# Reshaping a nanobody against a RusA endonuclease

The surface this nanobody covers combines a helix, the loop that follows it and an exposed strand near the target's C-terminus. It offers hydrophobic side chains, charges of both signs and backbone groups available for hydrogen bonding. The target is a RusA family crossover junction endodeoxyribonuclease from Bacillales.

Target sequence: MNEIVAASKKHHMQYANMKRTYTRLVALKSRNLPKIDKANFEITWYCKDRRKDKDNIMGGQKFIFDGLVEAGVIKNDGWAQIGDIWHRFSVDKENPRVEIRVEEMEG

Starting nanobody: QVQLVESGGGVVQPGRSLRLSCAASGFSIRGYIVGWYRQAPGKQRELVASISSSGGSTNYADSVKGRFTISRDNSKNTMYLQMNSLKPEDTAVYYCATYLAIVINKGGASHWGQGTQVTVSS

Co-folded model of the target and the binder:
């Protein structure tokens, strides 16, 4: 019983630390973007290799939007702010990264 | 093929001005937020100026606010960075981009093009 609870707590704490780290990195890197109302987002993942499944990589989308909200680039991550989202995947062993292209939408 | 080419860098004395240009080809910059980044030796690349798709909204790093002005000319598919009152701390390679790049590993430096070198020295 205690071992299962301890493993669950440890896993939860590792995920929470990872989430905070990436969300803060996105917020820091986006702090000098203009405030926008609504946009389409093109997210290109440049992975070191092909070992991780794409759906796991795409899980990072939540850190991207959380970070943009934290930096004040978008008001929140609701339907009124988030248009279409594209995910593209590539390998770049030398420069693993994510590139986020923002296409503003006007009403 | 999408390409962005920076120009206008040089060596200048403190207090002088430079105007950088960024010409896009292979796609239109209309509709996209664009920005200028810089990277000084031994430092991380930073976004120093950004401009909305219409040109109506801009943002600047605190270190350049009031001295640098970003602008865009969608009809020429080009954006500009007017750099006034240059300081030695502005010495860097300057890059333009239509994206926010978030490096997952530190030290990934080679995915950017040539950029344009700005050197401010007395």
């Amino acid at each position: 019983m205690n071992e299962i609870v301890a493993a669950s707590k440890k896993h939860h704490m590792q995920y929470a630390n990872m989430k905070r780290t990436y969300t803060r990195l996105v917020a820091l890197k986006s702090r000098n973007l203009p405030k926008i109302d609504k946009a389409n987002f093109e997210i290109t993942w440049y992975c070191k290799d092909r070992r991780k499944d794409k759906d796991n990589i795409m899980g990072g989308q939540k850190f991207i939007f959380d970070g943009l909200v934290e930096a004040g680039v978008i008001k929140n991550d609701g339907w009124a702010q988030i248009g279409d989202i594209w995910h593209r995947f590539s390998v770049d062993k030398e420069n693993p990264r994510v590139e986020i292209r923002v296409e503003e939408m006007e009403g | 093929q999408v390409q962005l080419v920076e120009s206008g860098g040089g060596v200048v004395q403190p207090g002088r001005s430079l105007r950088l240009s960024c010409a896009a080809s292979g796609f239109s910059i209309r509709g996209y937020i664009v920005g200028w980044y810089r990277q000084a030796p031994g430092k991380q690349r930073e976004l120093v100026a950004s401009i909305s798709s219409s040109g109506g909204s801009t943002n600047y790093a605190d270190s350049v606010k009031g001295r640098f002005t970003i602008s865009r000319d969608n009809s020429k598919n080009t954006m500009y960075l007017q750099m006034n009152s240059l300081k030695p701390e502005d010495t860097a390679v300057y890059y333009c981009a239509t994206y926010l790049a978030i490096v997952i590993n530190k030290g990934g430096a080679s995915h950017w093009g040539q950029g344009t070198q700005v050197t401010v020295s007395s």

Every structure and outcome here is computed rather than measured. Each round edits the current lead, meaning the best design so far, and is judged against it. Numbering is sequential along each chain and follows no antibody scheme.

## Round 1: Gly31His/Ser53Tyr

What is the expected affinity change for Gly31His/Ser53Tyr?

Result: A large decrease. In the starting nanobody, Gly31 in CDR1 and Ser53 in CDR2 both hydrogen-bond to target Glu104. The variant cannot be placed reliably on the target. Bulky rings may crowd this spot, though the pairing hides each replacement's share.

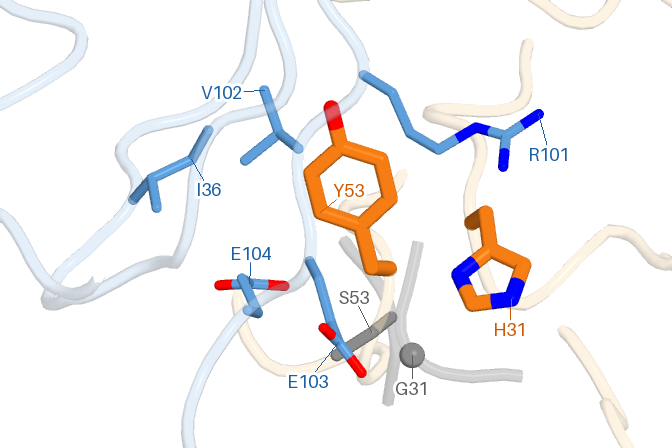
Gly31His/Ser53Tyr near target Val102 and Glu104, with old side chains gray, new ones orange and target residues blue. Dashes in these pictures mark polar contacts in a single prediction; the discussion ignores those that don't recur across predictions.

## Round 2: Leu100Ser/His111Tyr

Is binding impaired by Leu100Ser/His111Tyr?

Result: Yes, predicted binding is severely impaired. In the lead's CDR3, Leu100 rests against target Lys29 and Ser30 and pairs backbones with target Ile100, while His111 touches target Arg97. No dependable binding mode remains. Trading leucine's hydrophobic bulk for a small polar group is a plausible cause, but the tyrosine may contribute.

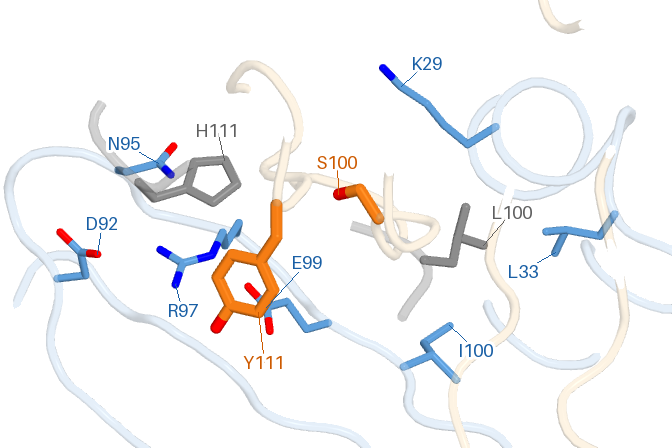
Leu100Ser/His111Tyr with target Lys29, Arg97 and Ile100.

## Round 3: Ala109Pro

Any binding penalty from Ala109Pro?

Result: Yes, a predicted penalty. The backbone of CDR3's Ala109 hydrogen-bonds to target Asn95, and with proline the binder's placement becomes uncertain. Proline lacks an amide hydrogen and restricts the backbone, either of which could upset this loop.

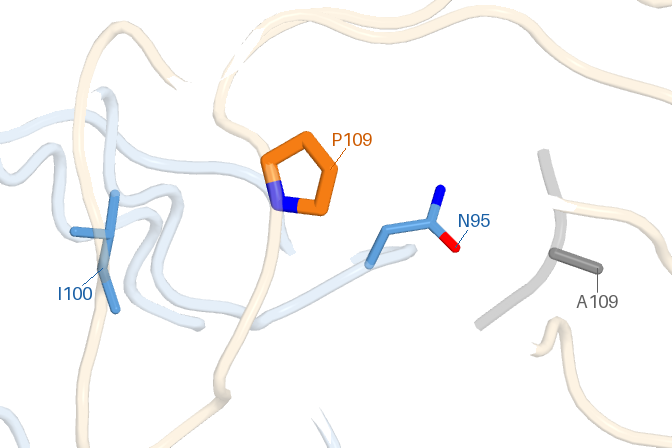
Ala109Pro laid onto the earlier design's pose, with target Asn95 and Ile100.

## Round 4: Asn59Asp/Ala101Leu

Does Asn59Asp/Ala101Leu compromise recognition of the target?

Result: Yes, modelled recognition is badly compromised. CDR2's Asn59 lies against target Asn32 and hydrogen-bonds to the backbone of target Leu33, while CDR3's Ala101 only grazes the strand. The variant yields no trustworthy complex. Aspartate's side chain cannot donate a hydrogen bond as asparagine's can, which may matter, but neither replacement is isolated.

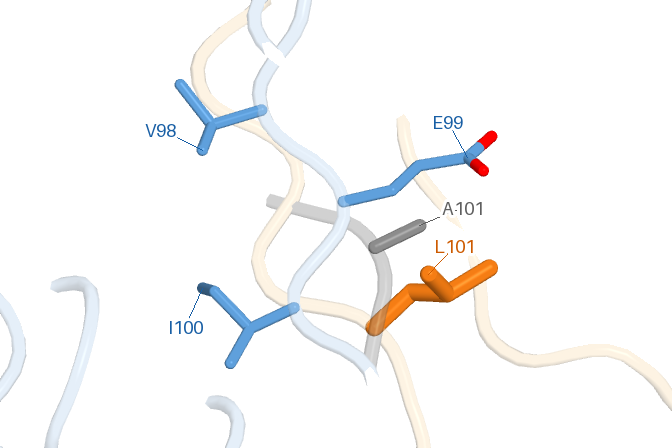
Ala101Leu beside target Val98, Glu99 and Ile100.

## Round 5: Ser53Tyr

How is affinity expected to change with Ser53Tyr alone?

Result: It falls sharply. Ser53 nestles against target Glu104, hydrogen-bonding through both backbone and side chain, and with tyrosine no convincing arrangement emerges. This replacement is therefore damaging even without Gly31His. Tyrosine keeps a hydroxyl, but probably holds it too far out, on a ring too large for the site.

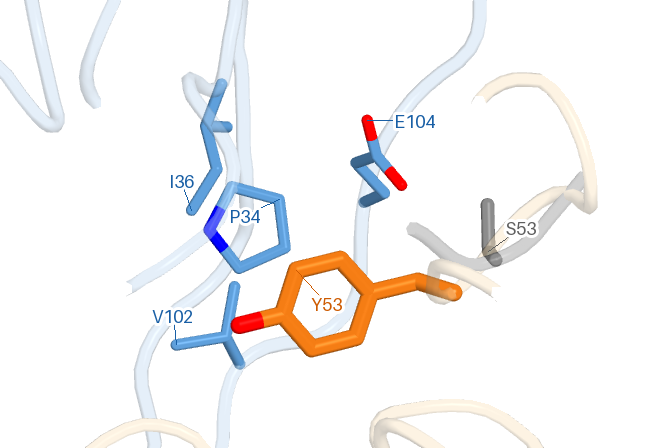
Ser53Tyr with target Pro34, Ile36, Val102 and Glu104.

## Round 6: Asn59Phe/Ile102Met

Does Asn59Phe/Ile102Met impair binding?

Result: Yes, predicted binding weakens. CDR3's Ile102 bridges helix and strand, touching target Leu25, Val26, Lys29 and Val98 and pairing backbones with the last. The variant's position is unresolved. Flexible methionine may fit less well than branched isoleucine, or phenylalanine may forfeit Asn59's hydrogen bond to the target loop.

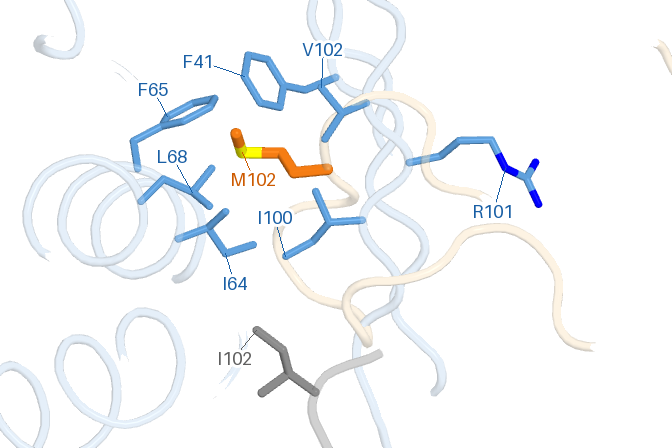
Ile102Met laid onto the earlier design's pose, with target Phe65, Leu68 and Ile100.

## Round 7: Tyr99Asp/Val103Ser

Is there a binding penalty from Tyr99Asp/Val103Ser?

Result: None is predicted, and no bonus either. In CDR3, Tyr99 leans on target Glu99 and Arg101, whereas Asp99 forms a salt bridge with that arginine. Binder position 103 makes only glancing contact either way. The binder shifts, and its Ile33 loses a backbone bond to target Val102, so gains and losses may cancel. The starting design remains the lead.

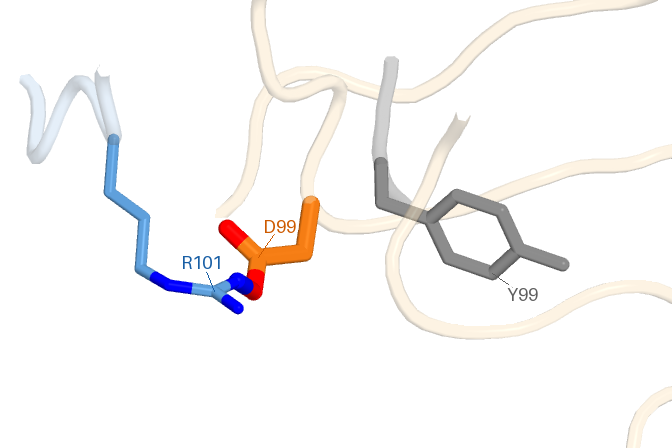
Tyr99Asp beside target Arg101, with the old binder laid onto the new pose.

## Round 8: Ser52Gly

Does Ser52Gly compromise recognition of the target?

Result: No, predicted recognition improves. This CDR2 position merely brushes target Pro34 and Glu104 before and after, so its own contacts do not explain the gain. Elsewhere, binder Phe27 comes to rest on target Arg101. Glycine's small size or backbone freedom may let nearby loops settle. This variant becomes the current lead.

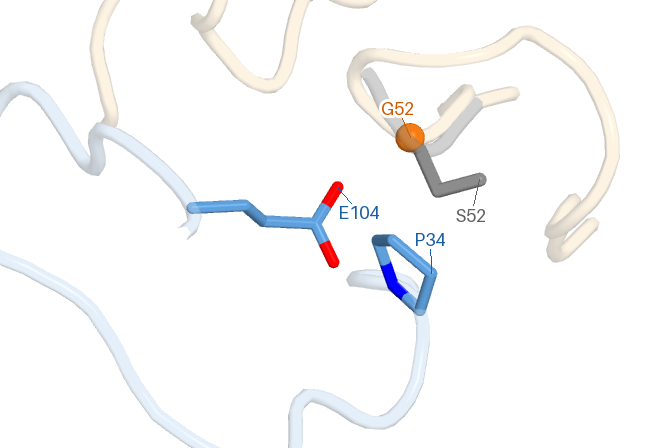
Ser52Gly with target Pro34 and Glu104.

## Round 9: Val103Gly/Asn105Asp

What is the expected affinity change for Val103Gly/Asn105Asp?

Result: An increase. Both original CDR3 residues only skim the target. Gly103 has no lasting contact, but Asp105 hydrogen-bonds to target Asn95, and binder Asn59 gains a bond to the backbone of target Arg31. The carboxylate, a more pliable loop or both could be responsible. Both replacements are carried forward.

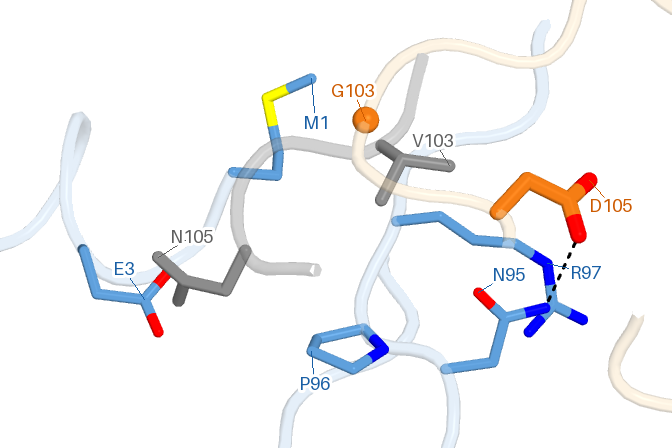
Val103Gly/Asn105Asp near target Asn95, Pro96 and Arg97.

## Round 10: Ile33Met/Asp105Gly

Is binding impaired by Ile33Met/Asp105Gly?

Result: Yes, and heavily, in the prediction. CDR1's Ile33 contacts target Pro34, Ile36, Val102 and Glu104. Methionine keeps the backbone bond to target Val102 and reaches target Leu33, but lets go of the target's Ile36 and Glu104. Gly105 gives up the bond to target Asn95. Either loss could drive the drop.

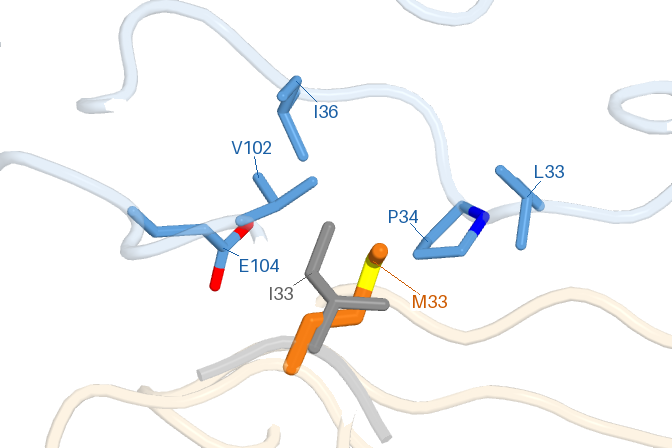
Ile33Met among target Leu33, Pro34, Ile36, Val102 and Glu104.

## Round 11: Thr98Ser/Ile104Leu

Any binding penalty from Thr98Ser/Ile104Leu?

Result: Yes, a computed penalty. In CDR3, Leu104 engages more closely than isoleucine, lying against target Pro96 and Arg97 and pairing backbones with the proline. However, Ser98 lacks threonine's hydrogen bond to target Arg101, and binder Asp105 loses its bond to target Asn95. The lost polar contacts may outweigh the new packing.

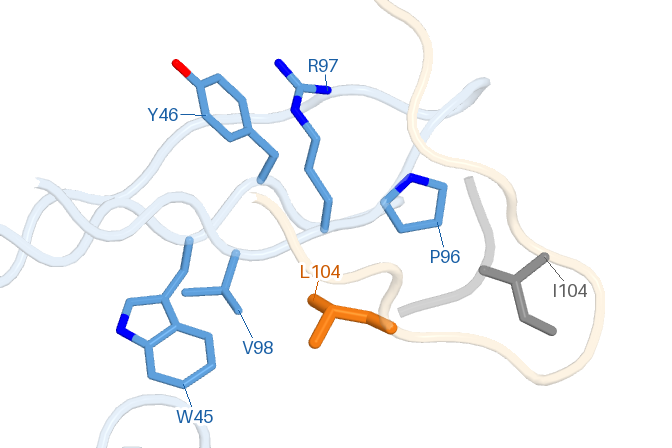
Ile104Leu near target Trp45, Pro96 and Arg97, with the old binder laid onto the new pose.

## Round 12: Tyr99Thr/Ala101Leu

Is recognition of the target compromised by Tyr99Thr/Ala101Leu?

Result: No, modelled recognition improves. Thr99 meets target Leu33 in place of tyrosine's partners, target Glu99 and Arg101. Leu101 reaches further than alanine and lies against target Arg97 and Glu99, whose hydrocarbon stems can suit a nonpolar neighbour.

The binder also shifts: its Gly31 switches backbone partner from target Glu104 to Val102, and its Arg30 and Ser53 gain hydrogen bonds to the strand. This reseating may explain the benefit, and neither replacement earns sole credit. Both join the current lead, so Leu101, also present in round 4, is acceptable in this setting.

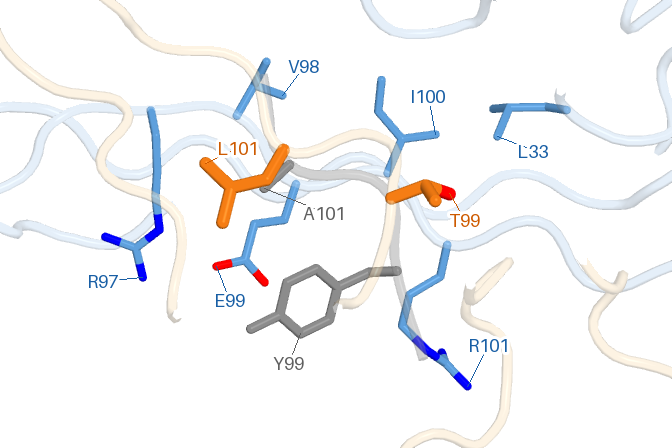
Tyr99Thr/Ala101Leu with target Leu33, Arg97, Glu99 and Arg101.

## Round 13: Gly52Ser/Asp105Asn

What affinity change is expected from Gly52Ser/Asp105Asn?

Result: A large decrease. Both positions regain their starting residues and touch the target only lightly before and after, so direct contacts explain little. Elsewhere, the strand hydrogen bonds that binder Arg30, Gly31 and Ser53 gain in round 12 disappear. An indirect effect of position 52 would fit round 8, though position 105 may share the blame.

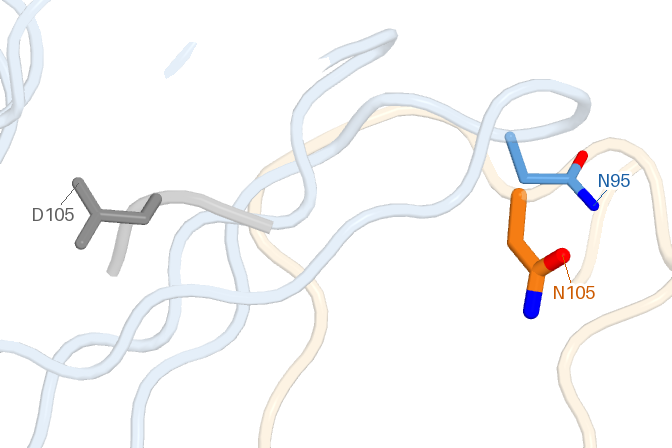
Asp105Asn beside target Asn95, with the old binder laid onto the new pose.

## Round 14: Ser54Arg/Asn59Thr

Does Ser54Arg/Asn59Thr impair binding?

Result: Yes, predicted binding is impaired. In CDR2, Arg54 trades serine's bond to the side chain of target Glu104 for one to its backbone, and adds a salt bridge to target Glu106. Thr59 keeps asparagine's loop contacts and adds target Pro34. These apparent gains do not explain the decline, although binder Ser57 does lose its bond to target Glu104.

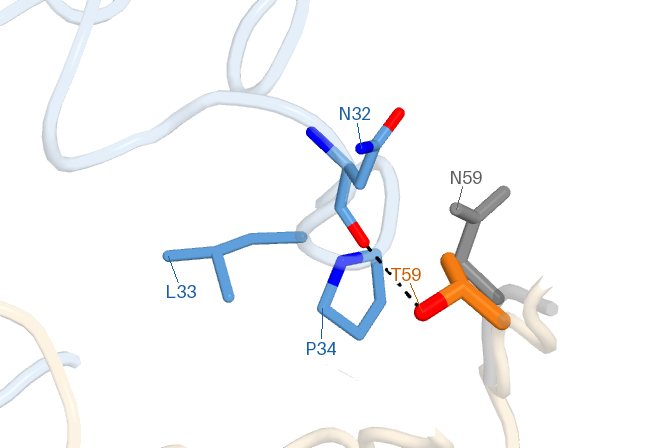
Asn59Thr with target Asn32, Leu33 and Pro34.

## Round 15: Tyr32Phe/Ser53Met

Does Tyr32Phe/Ser53Met carry a binding penalty?

Result: Yes, a steep predicted one. In the current lead, CDR1's Tyr32 hydrogen-bonds to target Glu99 and rests on target Arg101, while Ser53 bonds to the target backbone at Val102 and Glu104. The variant finds no reliable placement. Each replacement removes a hydroxyl, so either could matter, and trouble at position 53 would echo round 5.

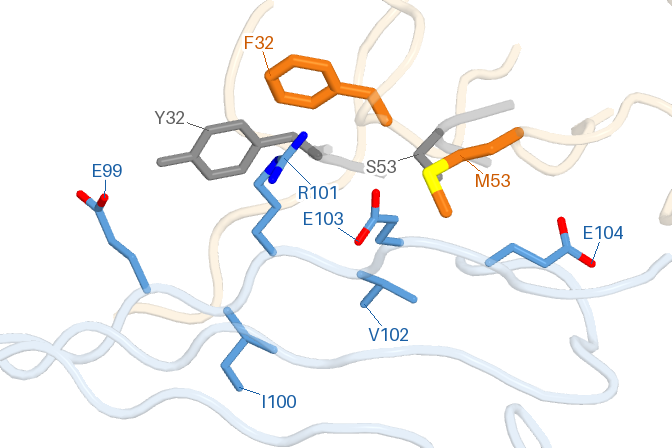
Tyr32Phe/Ser53Met along the target strand from Glu99 to Glu104.

## Round 16: Gly31Met/Ser57Arg

Does Gly31Met/Ser57Arg compromise recognition of the target?

Result: Yes, computed recognition suffers greatly. Arg57 exchanges serine's contacts with target Pro34 and Glu104 for a hydrogen bond to target Lys35 and a salt bridge with target Asp37. Met31 pairs backbones with target Glu104 instead of Val102, and binder Arg30 and Ser53 lose bonds to the strand. The new charge pair apparently cannot repay that disruption.

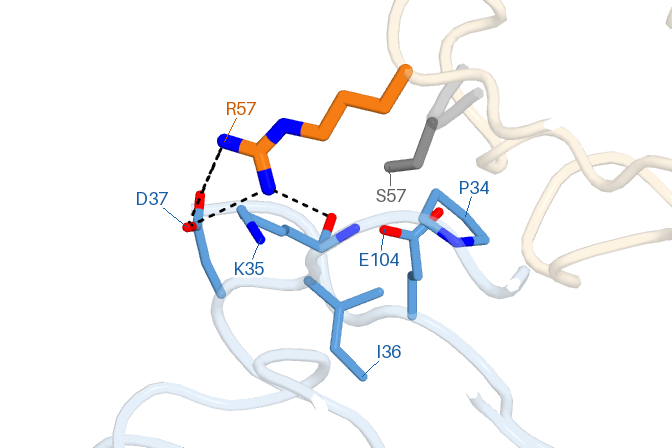
Ser57Arg with target Pro34, Lys35, Asp37 and Glu104.

## Round 17: Gly103Lys

What is the expected affinity change for Gly103Lys?

Result: A large decrease. Gly103 sits in faint contact with target Tyr22, Leu25, Pro96 and Arg97. Lysine adds a hydrogen bond to target Asn95, but binder Leu100 parts from target Leu68, and binder Leu101 from target Arg97. A long, positive side chain near that arginine may disturb the seating of CDR3.

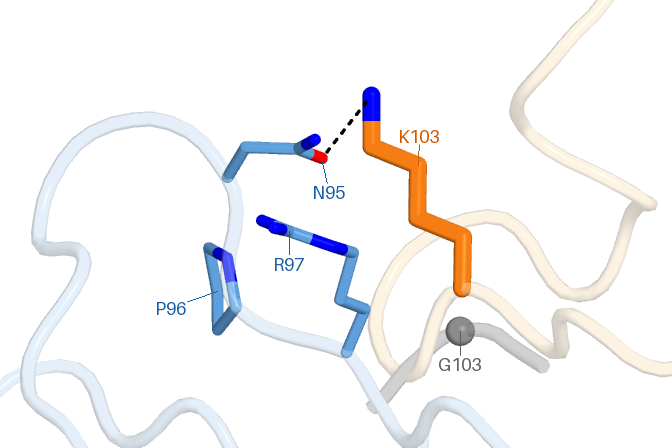
Gly103Lys beside target Asn95, Pro96 and Arg97.

## The final design: Ser52Gly/Tyr99Thr/Ala101Leu/Val103Gly/Asn105Asp

The best design overall is the round 12 lead, which also carries the replacements from rounds 8 and 9. Its predicted binding ranks far above that of the starting nanobody, and its interface is modelled with confidence.

Final sequence: QVQLVESGGGVVQPGRSLRLSCAASGFSIRGYIVGWYRQAPGKQRELVASIGSSGGSTNYADSVKGRFTISRDNSKNTMYLQMNSLKPEDTAVYYCATTLLIGIDKGGASHWGQGTQVTVSS

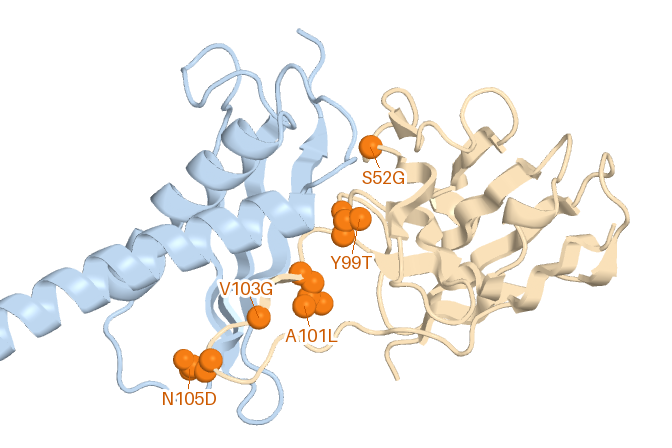
The final complex, with the target pale blue, the binder pale orange and side chains that differ from the start as orange spheres.

## What this target wants from a binder

The predictions favor a binder that follows the target's exposed strand, backbone to backbone. Binder Leu100, Ile102 and Ile104 pair with target Ile100, Val98 and Pro96 respectively, and binder Gly31 continues the pattern at target Val102. Aliphatic side chains suit this stretch of CDR3: Leu100 and Ile102 reach the target's helices, while Leu101 lies over the strand. That last leucine is favored together with Thr99, as Gly103 is together with Asp105.

Near target Glu104, the preference is for small residues, with glycine at binder position 52 and hydrogen-bonding serines at 53, 54 and 57. Binder Tyr32 supplies a ring and a hydroxyl, Ile33 supplies branched hydrophobic bulk, and Asn59 offers an amide to the target loop. The evidence is firmest at binder positions 52, 53, 103 and 109, where replacements are tested alone.

The predictions argue against bulk at binder position 53, lysine at 103 and proline at 109, and more tentatively against enlarging Gly31 or putting arginine at 54 or 57. A new salt bridge or hydrogen bond does not by itself improve predicted binding here, so weigh each one against the contacts it displaces along the strand.